# Designing a nanobody against an MqsA family antitoxin

The target was a bacterial MqsA family antitoxin from a type II toxin-antitoxin system.

Target sequence: MKCVICKQGQTHSGMTSVILERGKTTVVIKDVPAEVCENCGEYYLSEEVTEKVQELAEQAVRHGVEIEVLRYAA

Starting nanobody, numbered sequentially rather than by an antibody scheme: ELQLVESGGGLVQAGGSLTVSCAASGRFFILQGMGWSRQAPGKERELVAGITSYGRTFYADTVKGRFTISRDNAKNTLYLQMNSLKPEDTAMYYCAAVGQSPDYPYEEYWGQGTQVTVSG

Backbone model:
Amino acid sequence: MKCVICKQGQTHSGMTSVILERGKTTVVIKDVPAEVCENCGEYYLSEEVTEKVQELAEQAVRHGVEIEVLRYAA
Amino acid sequence: ELQLVESGGGLVQAGGSLTVSCAASGRFFILQGMGWSRQAPGKERELVAGITSYGRTFYADTVKGRFTISRDNAKNTLYLQMNSLKPEDTAMYYCAAVGQSPDYPYEEYWGQGTQVTVSG
Repeated sequence: MKCVICKQGQTHSGMTSVILERGKTTVVIKDVPAEVCENCGEYYLSEEVTEKVQELAEQAVRHGVEIEVLRYAA
Repeated sequence: ELQLVESGGGLVQAGGSLTVSCAASGRFFILQGMGWSRQAPGKERELVAGITSYGRTFYADTVKGRFTISRDNAKNTLYLQMNSLKPEDTAMYYCAAVGQSPDYPYEEYWGQGTQVTVSG
């Protein structure tokens, strides 16, 4: 599909890293399934994937660390 | 659902500066790519600036070097710093963001706009 943000590229199924700031914690979630724009690299997540990413991030914040790196499927 | 509210528009003299803001709220925890578009009376809406979820920025040629897009992910807020303003920058400025639904469809969400008027 055509990228909504850059309006120049097509998106394709792929994987992305999602980086979130929540409180004092930076959470990096790797290997997240997404549609990825070939031109600008923007990713697009489904609602189900978004909810799981949110859940993982909230769990990481409860660990009380400054930075946590995890895999989507771990 | 995702909601976008722009603010910070107003009247400014040519050569002046102004910052417009867009607050995002709603169900989506993760804001993905966002951007600013503008529409002057009698003209088509045009992309002004965008920022990806990775922080890559891009600008229309007409604003490069004068405008800076940024976002504060902790506050879910998008900014556009506009410097060296010209009368031709006069327009309604709209915030846009991407919302997602199951099975990878997406929709472009727009705010109500904030008016920027550059005189002189």

All structures and binding effects here were computed, and would need experiments to confirm them.

## 1. R56K

Binder Arg56, in CDR2, rested against target Cys40. With R56K, the complex was predicted to hold about as before, so the starting design remained the template. Lys56 kept that contact and hydrogen-bonded to the backbone of target Asn39, while binder Phe29 lost some packing. Either long, positive side chain apparently suited this spot.

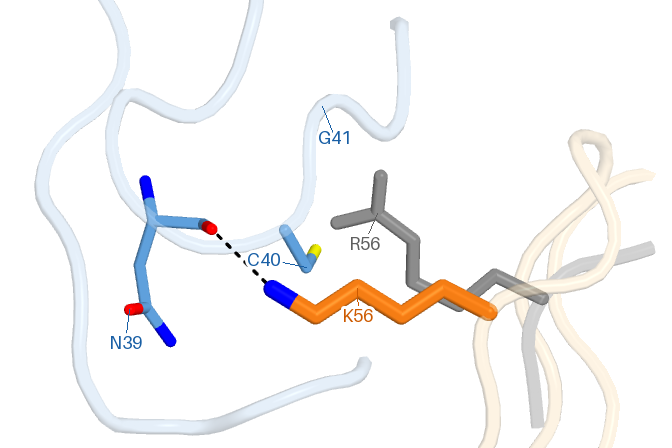
R56K beside target Asn39, Cys40 and Gly41, with the old side chain gray, the new one orange and target residues blue. In every panel, a dashed line is a polar contact in that particular model; the description keeps to bonds found in a majority of the models.

## 2. F29Y and F58V

Binder Phe29 in CDR1 touched target Leu20, Arg22, Gln54 and Ala57, while Phe58 in CDR2 covered target Ile5 and Cys6. The two replacements were expected to weaken the complex and were dropped. The mutant could not be placed reliably on the target, so no contacts explained the loss.

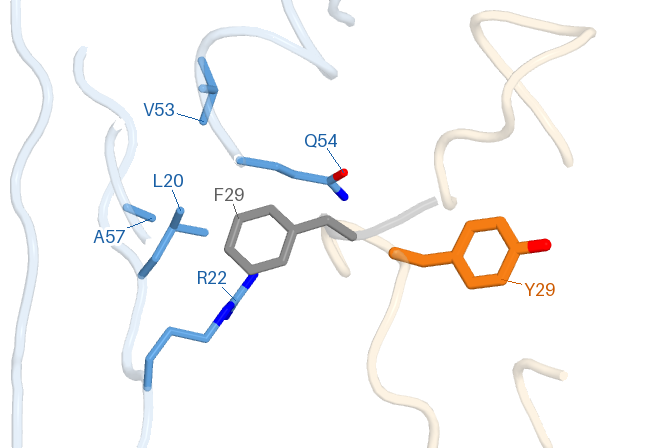
F29Y with target Leu20, Arg22, Gln54 and Ala57.

## 3. G33S and M34I

In CDR1, the backbone of Gly33 hydrogen-bonded to target Glu42, and Met34 grazed target Ile5. This mutant's predicted affinity decreased, and the template stood. Its binding geometry was uncertain. A side chain at position 33 may have crowded the close approach to Glu42, although M34I could also have been responsible.

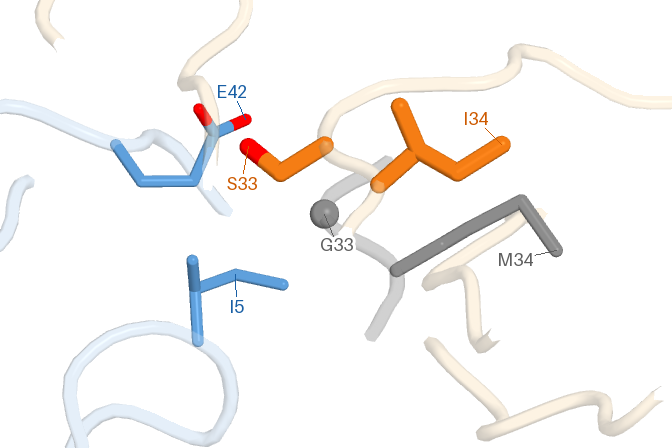
G33S and M34I near target Ile5 and Glu42.

## 4. Y54S and Y104H

Tyr54 in CDR2 hydrogen-bonded to target Thr16 and lay against Gly41 and Tyr43; Tyr104 in CDR3 had no lasting partner. After both replacements, the modelled complex stayed about as strong, and neither was kept. Neither Ser54 nor His104 engaged the target steadily. Binder Phe29 lost some packing, while Pro102 reached target Glu51. The ring at 54 seemed dispensable despite its contacts.

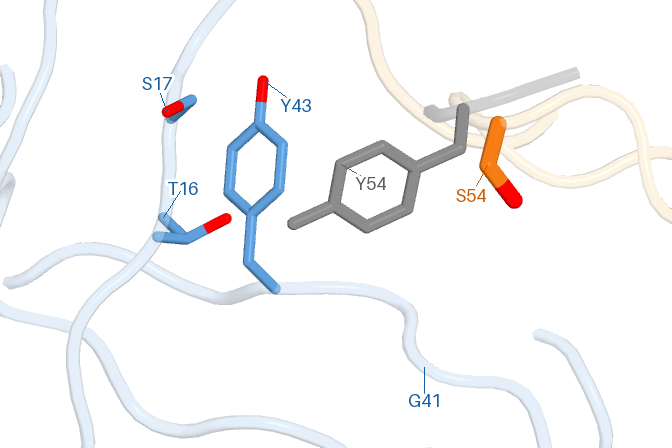
Y54S beside target Thr16, Gly41 and Tyr43.

## 5. F29S and Y54S

These replacements removed the binder's Phe29 ring from the target patch around Leu20 and Gln54, and its Tyr54 ring from target Thr16 and Tyr43. They were expected to leave binding essentially unchanged and were not adopted. Ser54 again found no steady partner. Ser29 hydrogen-bonded to target Gln54 and, through its backbone, to Arg22, perhaps offsetting the lost packing.

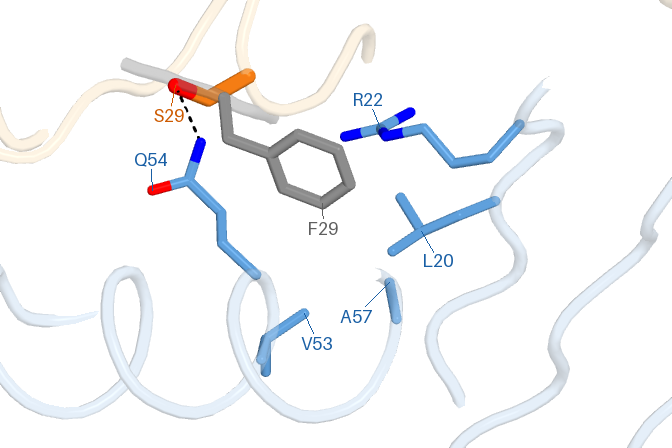
F29S among target Leu20, Arg22 and Gln54.

## 6. G33I, T52K, S53H and Y104G

Binder Gly33, Thr52 and Ser53 converged on target Glu42, with Thr52 also touching target Cys40 and Ser53 touching Tyr43. Binder Tyr104 lacked a steady contact. Owing to these replacements, the modelled complex weakened, and they were discarded. No dependable arrangement emerged. Larger side chains plausibly overfilled the space around Glu42, even though lysine offered a complementary charge.

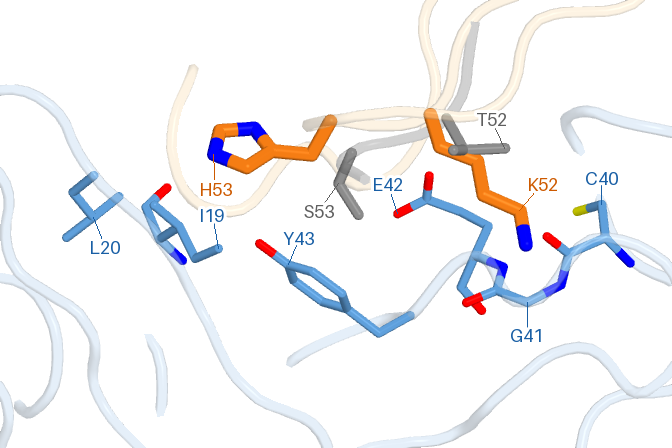
S53H and T52K laid onto the template's pose, near target Cys40, Glu42 and Tyr43.

## 7. F29M

Binder Phe29 spanned the target's strand at Leu20 and Arg22 and its helix at Gln54 and Ala57. F29M was expected to make little difference to the complex, so the template stayed. Met29 lay along target Thr50, Glu51 and Gln54, its backbone bonding to Arg22. The flexible side chain apparently found comparable packing along the helix.

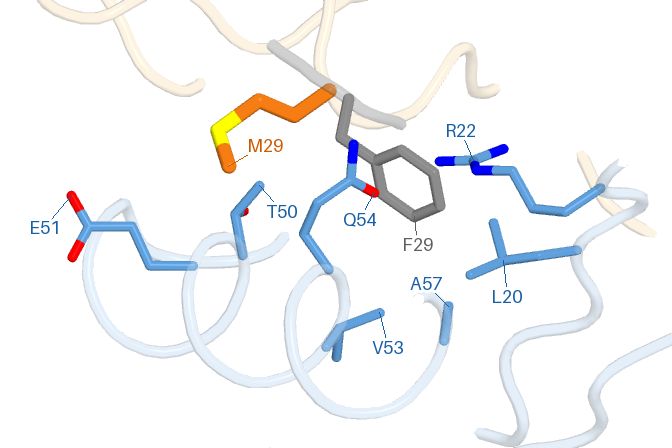
F29M with target Arg22, Thr50, Glu51 and Gln54.

## 8. F29E and G33S

In CDR1, Phe29 covered the patch around target Leu20, and Gly33 bonded to target Glu42. The mutant's computed affinity fell, and it was set aside. With no trustworthy placement, the cause remained open. G33S had now appeared in two setbacks, but a charge against a partly hydrophobic patch might also have been costly.

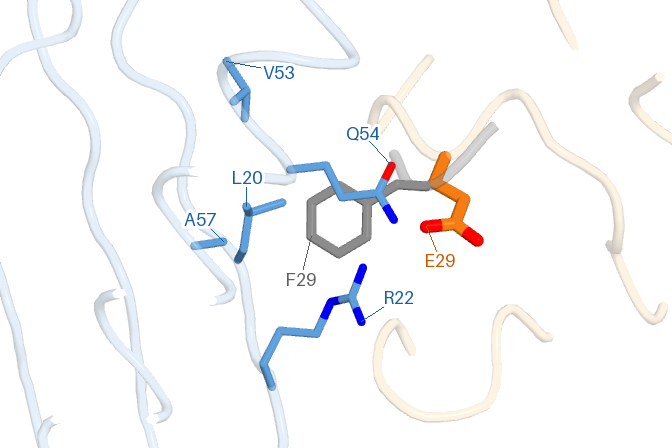
F29E laid onto the template's pose, beside target Leu20, Arg22 and Ala57.

## 9. Q32N, Y54R, F58I and G99A

Gln32 in CDR1 leaned on target Tyr43 and hydrogen-bonded to its backbone. Binder Tyr54 bonded to target Thr16, Phe58 covered target Ile5 and Cys6, and Gly99 in CDR3 had no stable partner. With all four replaced, the predicted complex held much as before, and none was carried forward.

Asn32 kept the backbone bond, Arg54 bonded to target Thr16 and the Ser17 backbone, and Ile58 touched target Cys6 and Cys40. Ala99 stayed unengaged, and binder Ile30 lost target Leu20. Gains and losses may have cancelled.

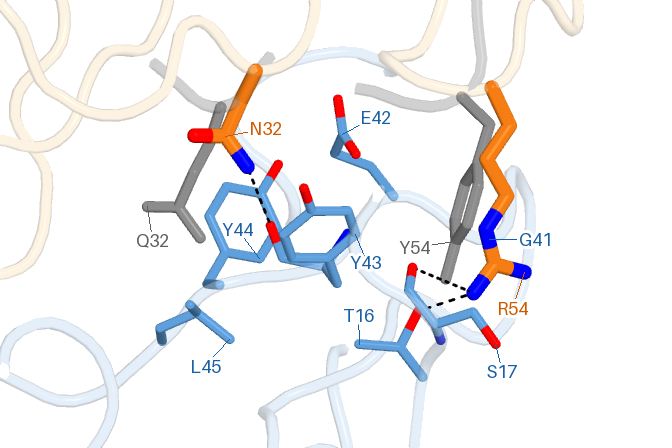
Y54R and Q32N near target Thr16, Ser17 and Tyr43.

## 10. Q32N and Y54K

Binder Gln32 and Tyr54 both touched target Tyr43, with Tyr54 also reaching Thr16 and Gly41. This pair of replacements was expected to strengthen the complex, and the mutant became the template.

The shorter Asn32 retained the bond to the Tyr43 backbone and settled against target Glu42. Lys54 lay along Tyr43 and hydrogen-bonded to target Thr16 and the Ser17 backbone, although binder Val98 lost target Tyr44. A closer fit around this strand may have helped, but neither replacement could be credited alone.

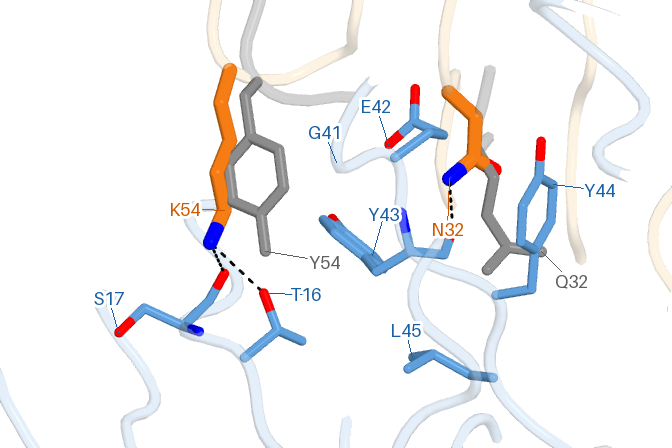
Y54K and Q32N with target Thr16, Ser17, Glu42 and Tyr43.

## 11. F58I and P102Y

In this template, binder Phe58 contacted target Ile5, Cys6 and Cys40, while Pro102 in CDR3 only brushed target Glu47. The mutant's predicted affinity decreased, and it was not kept. Its position on the target was unresolved, so contacts could not show whether one replacement or the combination was responsible.

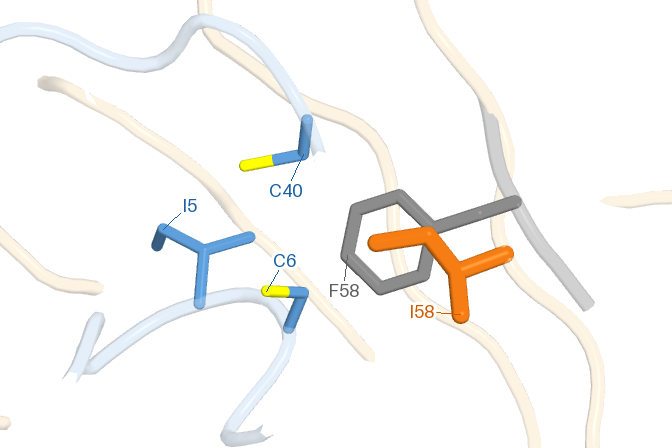
F58I beside target Ile5, Cys6 and Cys40.

## 12. F28D, V98P, P102Y and Y106L

Phe28 in CDR1 had no persistent contact. In CDR3, Val98 touched target Val4 and Ile5, Pro102 grazed target Glu47, and Tyr106 met target Met1 and Tyr44. Owing to these replacements, the modelled complex strengthened, and all four entered the template.

Tyr102 nestled among target Met1, Glu35, Tyr44, Leu45 and Ser46, forming a backbone-to-backbone hydrogen bond with Leu45. Pro98 added target Tyr44 to its position's contacts, and Leu106 added Val4. Asp28 bonded through its backbone to target Arg22 but sat near the similarly charged Glu58. Since P102Y had also been in the previous mutant, its value probably depended on context; proline and the smaller leucine may have shaped the loop to accommodate it.

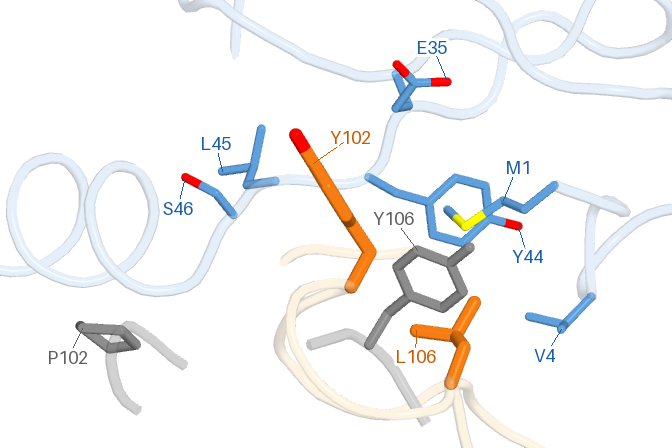
P102Y and Y106L near target Met1, Val4, Tyr44 and Leu45, with the old binder laid onto the new pose.

## 13. F58I and D103S

Binder Phe58 now touched target Cys6. Asp103 in CDR3 contacted target Ser46 and Glu47, bonding to the latter's backbone but bringing negative charges together. These replacements were expected to strengthen the complex, and both joined the template.

Ile58 kept the Cys6 contact, while Ser103 merely skimmed target Met1. Elsewhere, binder Thr52 met target Glu42, Ser101 bonded to target Thr50, and Tyr104 reached Met1. Relief of charge repulsion was a plausible reason, though D103S was not tested alone.

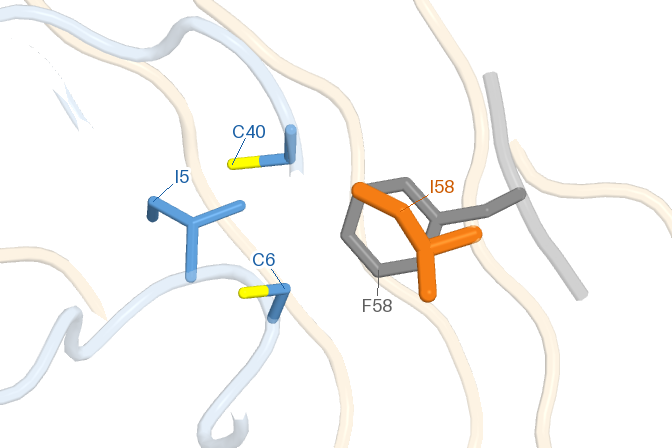
F58I with target Ile5, Cys6 and Cys40.

## 14. R56S, Q100Y, S101Y and L106M

Binder Arg56 engaged target Asn39 and Cys40. In CDR3, Gln100 and Ser101 hydrogen-bonded to target Gln54 and Thr50, respectively, and Leu106 covered target Met1, Val4 and Tyr44. The mutant's predicted affinity dropped sharply, and the template was retained.

Met106 preserved leucine's contacts, but Ser56 disengaged. Tyr100 only grazed target Leu45, and Tyr101 met target Ser46, which binder Tyr102 lost. The missing hydrogen bonds probably mattered, with bulky rings fitting poorly where smaller polar groups had met the helix.

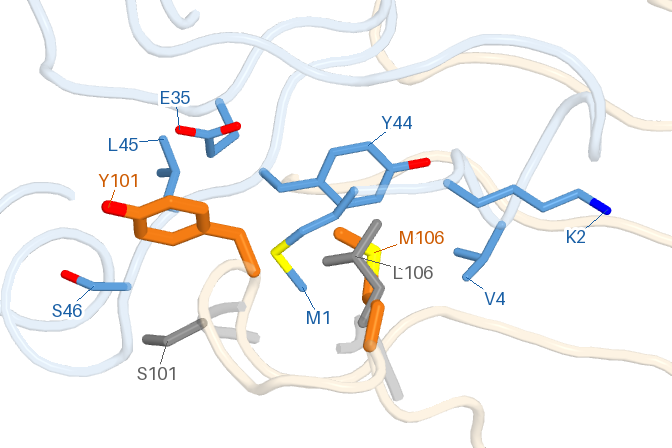
S101Y and L106M near target Met1, Val4, Tyr44 and Ser46, with the old binder laid onto the new pose.

## 15. K54S

Binder Lys54 bonded to target Thr16 and Ser17 and rested on Tyr43. With K54S, the computed complex stayed about as strong, and the template kept lysine. Ser54 made no lasting contact; binder Thr52 lost its packing against target Glu42, while Asp28 regained a backbone bond to target Arg22. Lysine's bonds may have been worth little because water could readily replace them.

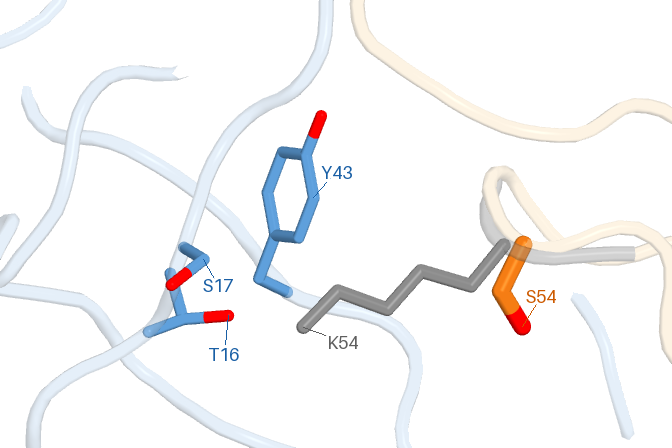
K54S beside target Thr16, Ser17 and Tyr43.

## 16. S53V

Ser53 in CDR2 hydrogen-bonded to target Glu42 through both backbone and side chain, and touched Tyr43. S53V was expected to strengthen the complex and was adopted. Val53 kept the backbone bond and packed against both target residues. That packing apparently outweighed losing the hydroxyl's bond and a backbone bond from binder Leu31 to Tyr43.

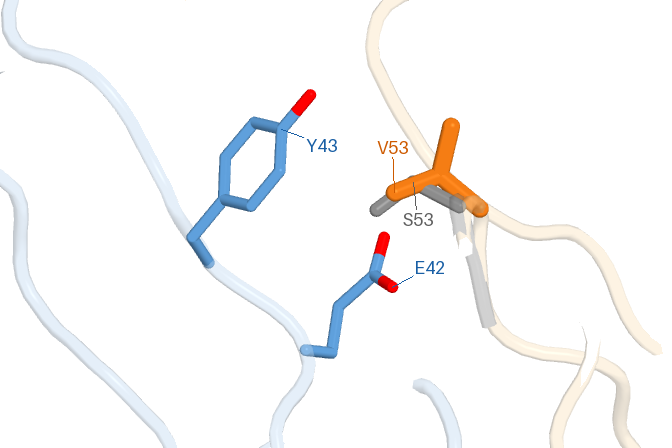
S53V against target Glu42 and Tyr43.

## What the predictions favored

The best design carried F28D, Q32N, S53V, Y54K, F58I, V98P, P102Y, D103S and Y106L. It was predicted to bind far better than the starting nanobody, with a confidently modelled interface.

Final sequence: ELQLVESGGGLVQAGGSLTVSCAASGRDFILNGMGWSRQAPGKERELVAGITVKGRTIYADTVKGRFTISRDNAKNTLYLQMNSLKPEDTAMYYCAAPGQSYSYPLEEYWGQGTQVTVSG

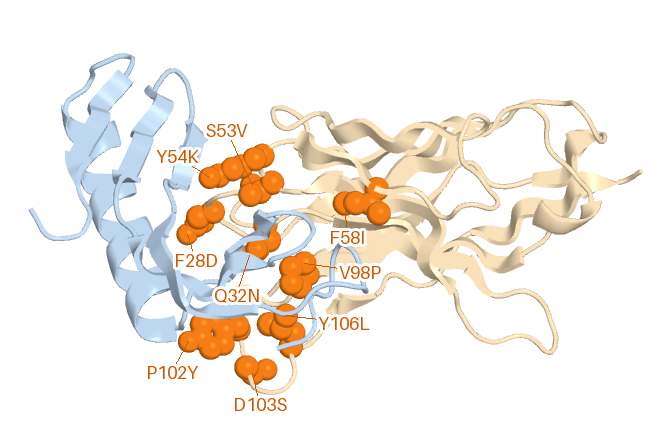
The final complex, with the target pale blue, the binder pale orange and side chains that differ from the start as orange spheres.

Around target Glu42 and Tyr43, the predictions favored compact binder residues: Asn32, Gly33, Thr52 and Val53, with backbone hydrogen bonds from positions 33 and 53. Only valine's benefit was isolated. Every mutant that enlarged Gly33 fared worse, although each carried other replacements.

In CDR3, they favored hydrophobic Pro98 and Leu106 together with aromatic Tyr102 over target Met1, Val4 and Tyr44. Polar Gln100 and Ser101 faced the target helix, and binder Glu108 formed a salt bridge with target Lys7. In CDR2, a long positive residue at 56 suited target Asn39 and Cys40, and a hydrophobic one at 58 covered Cys6. Binder positions 29 and 54 accepted several chemistries despite their visible contacts.

The predictions argued against crowding target Glu42, placing an acid at binder position 103 beside target Glu47, and combining bulky rings at 100 and 101 with a shortened side chain at 56.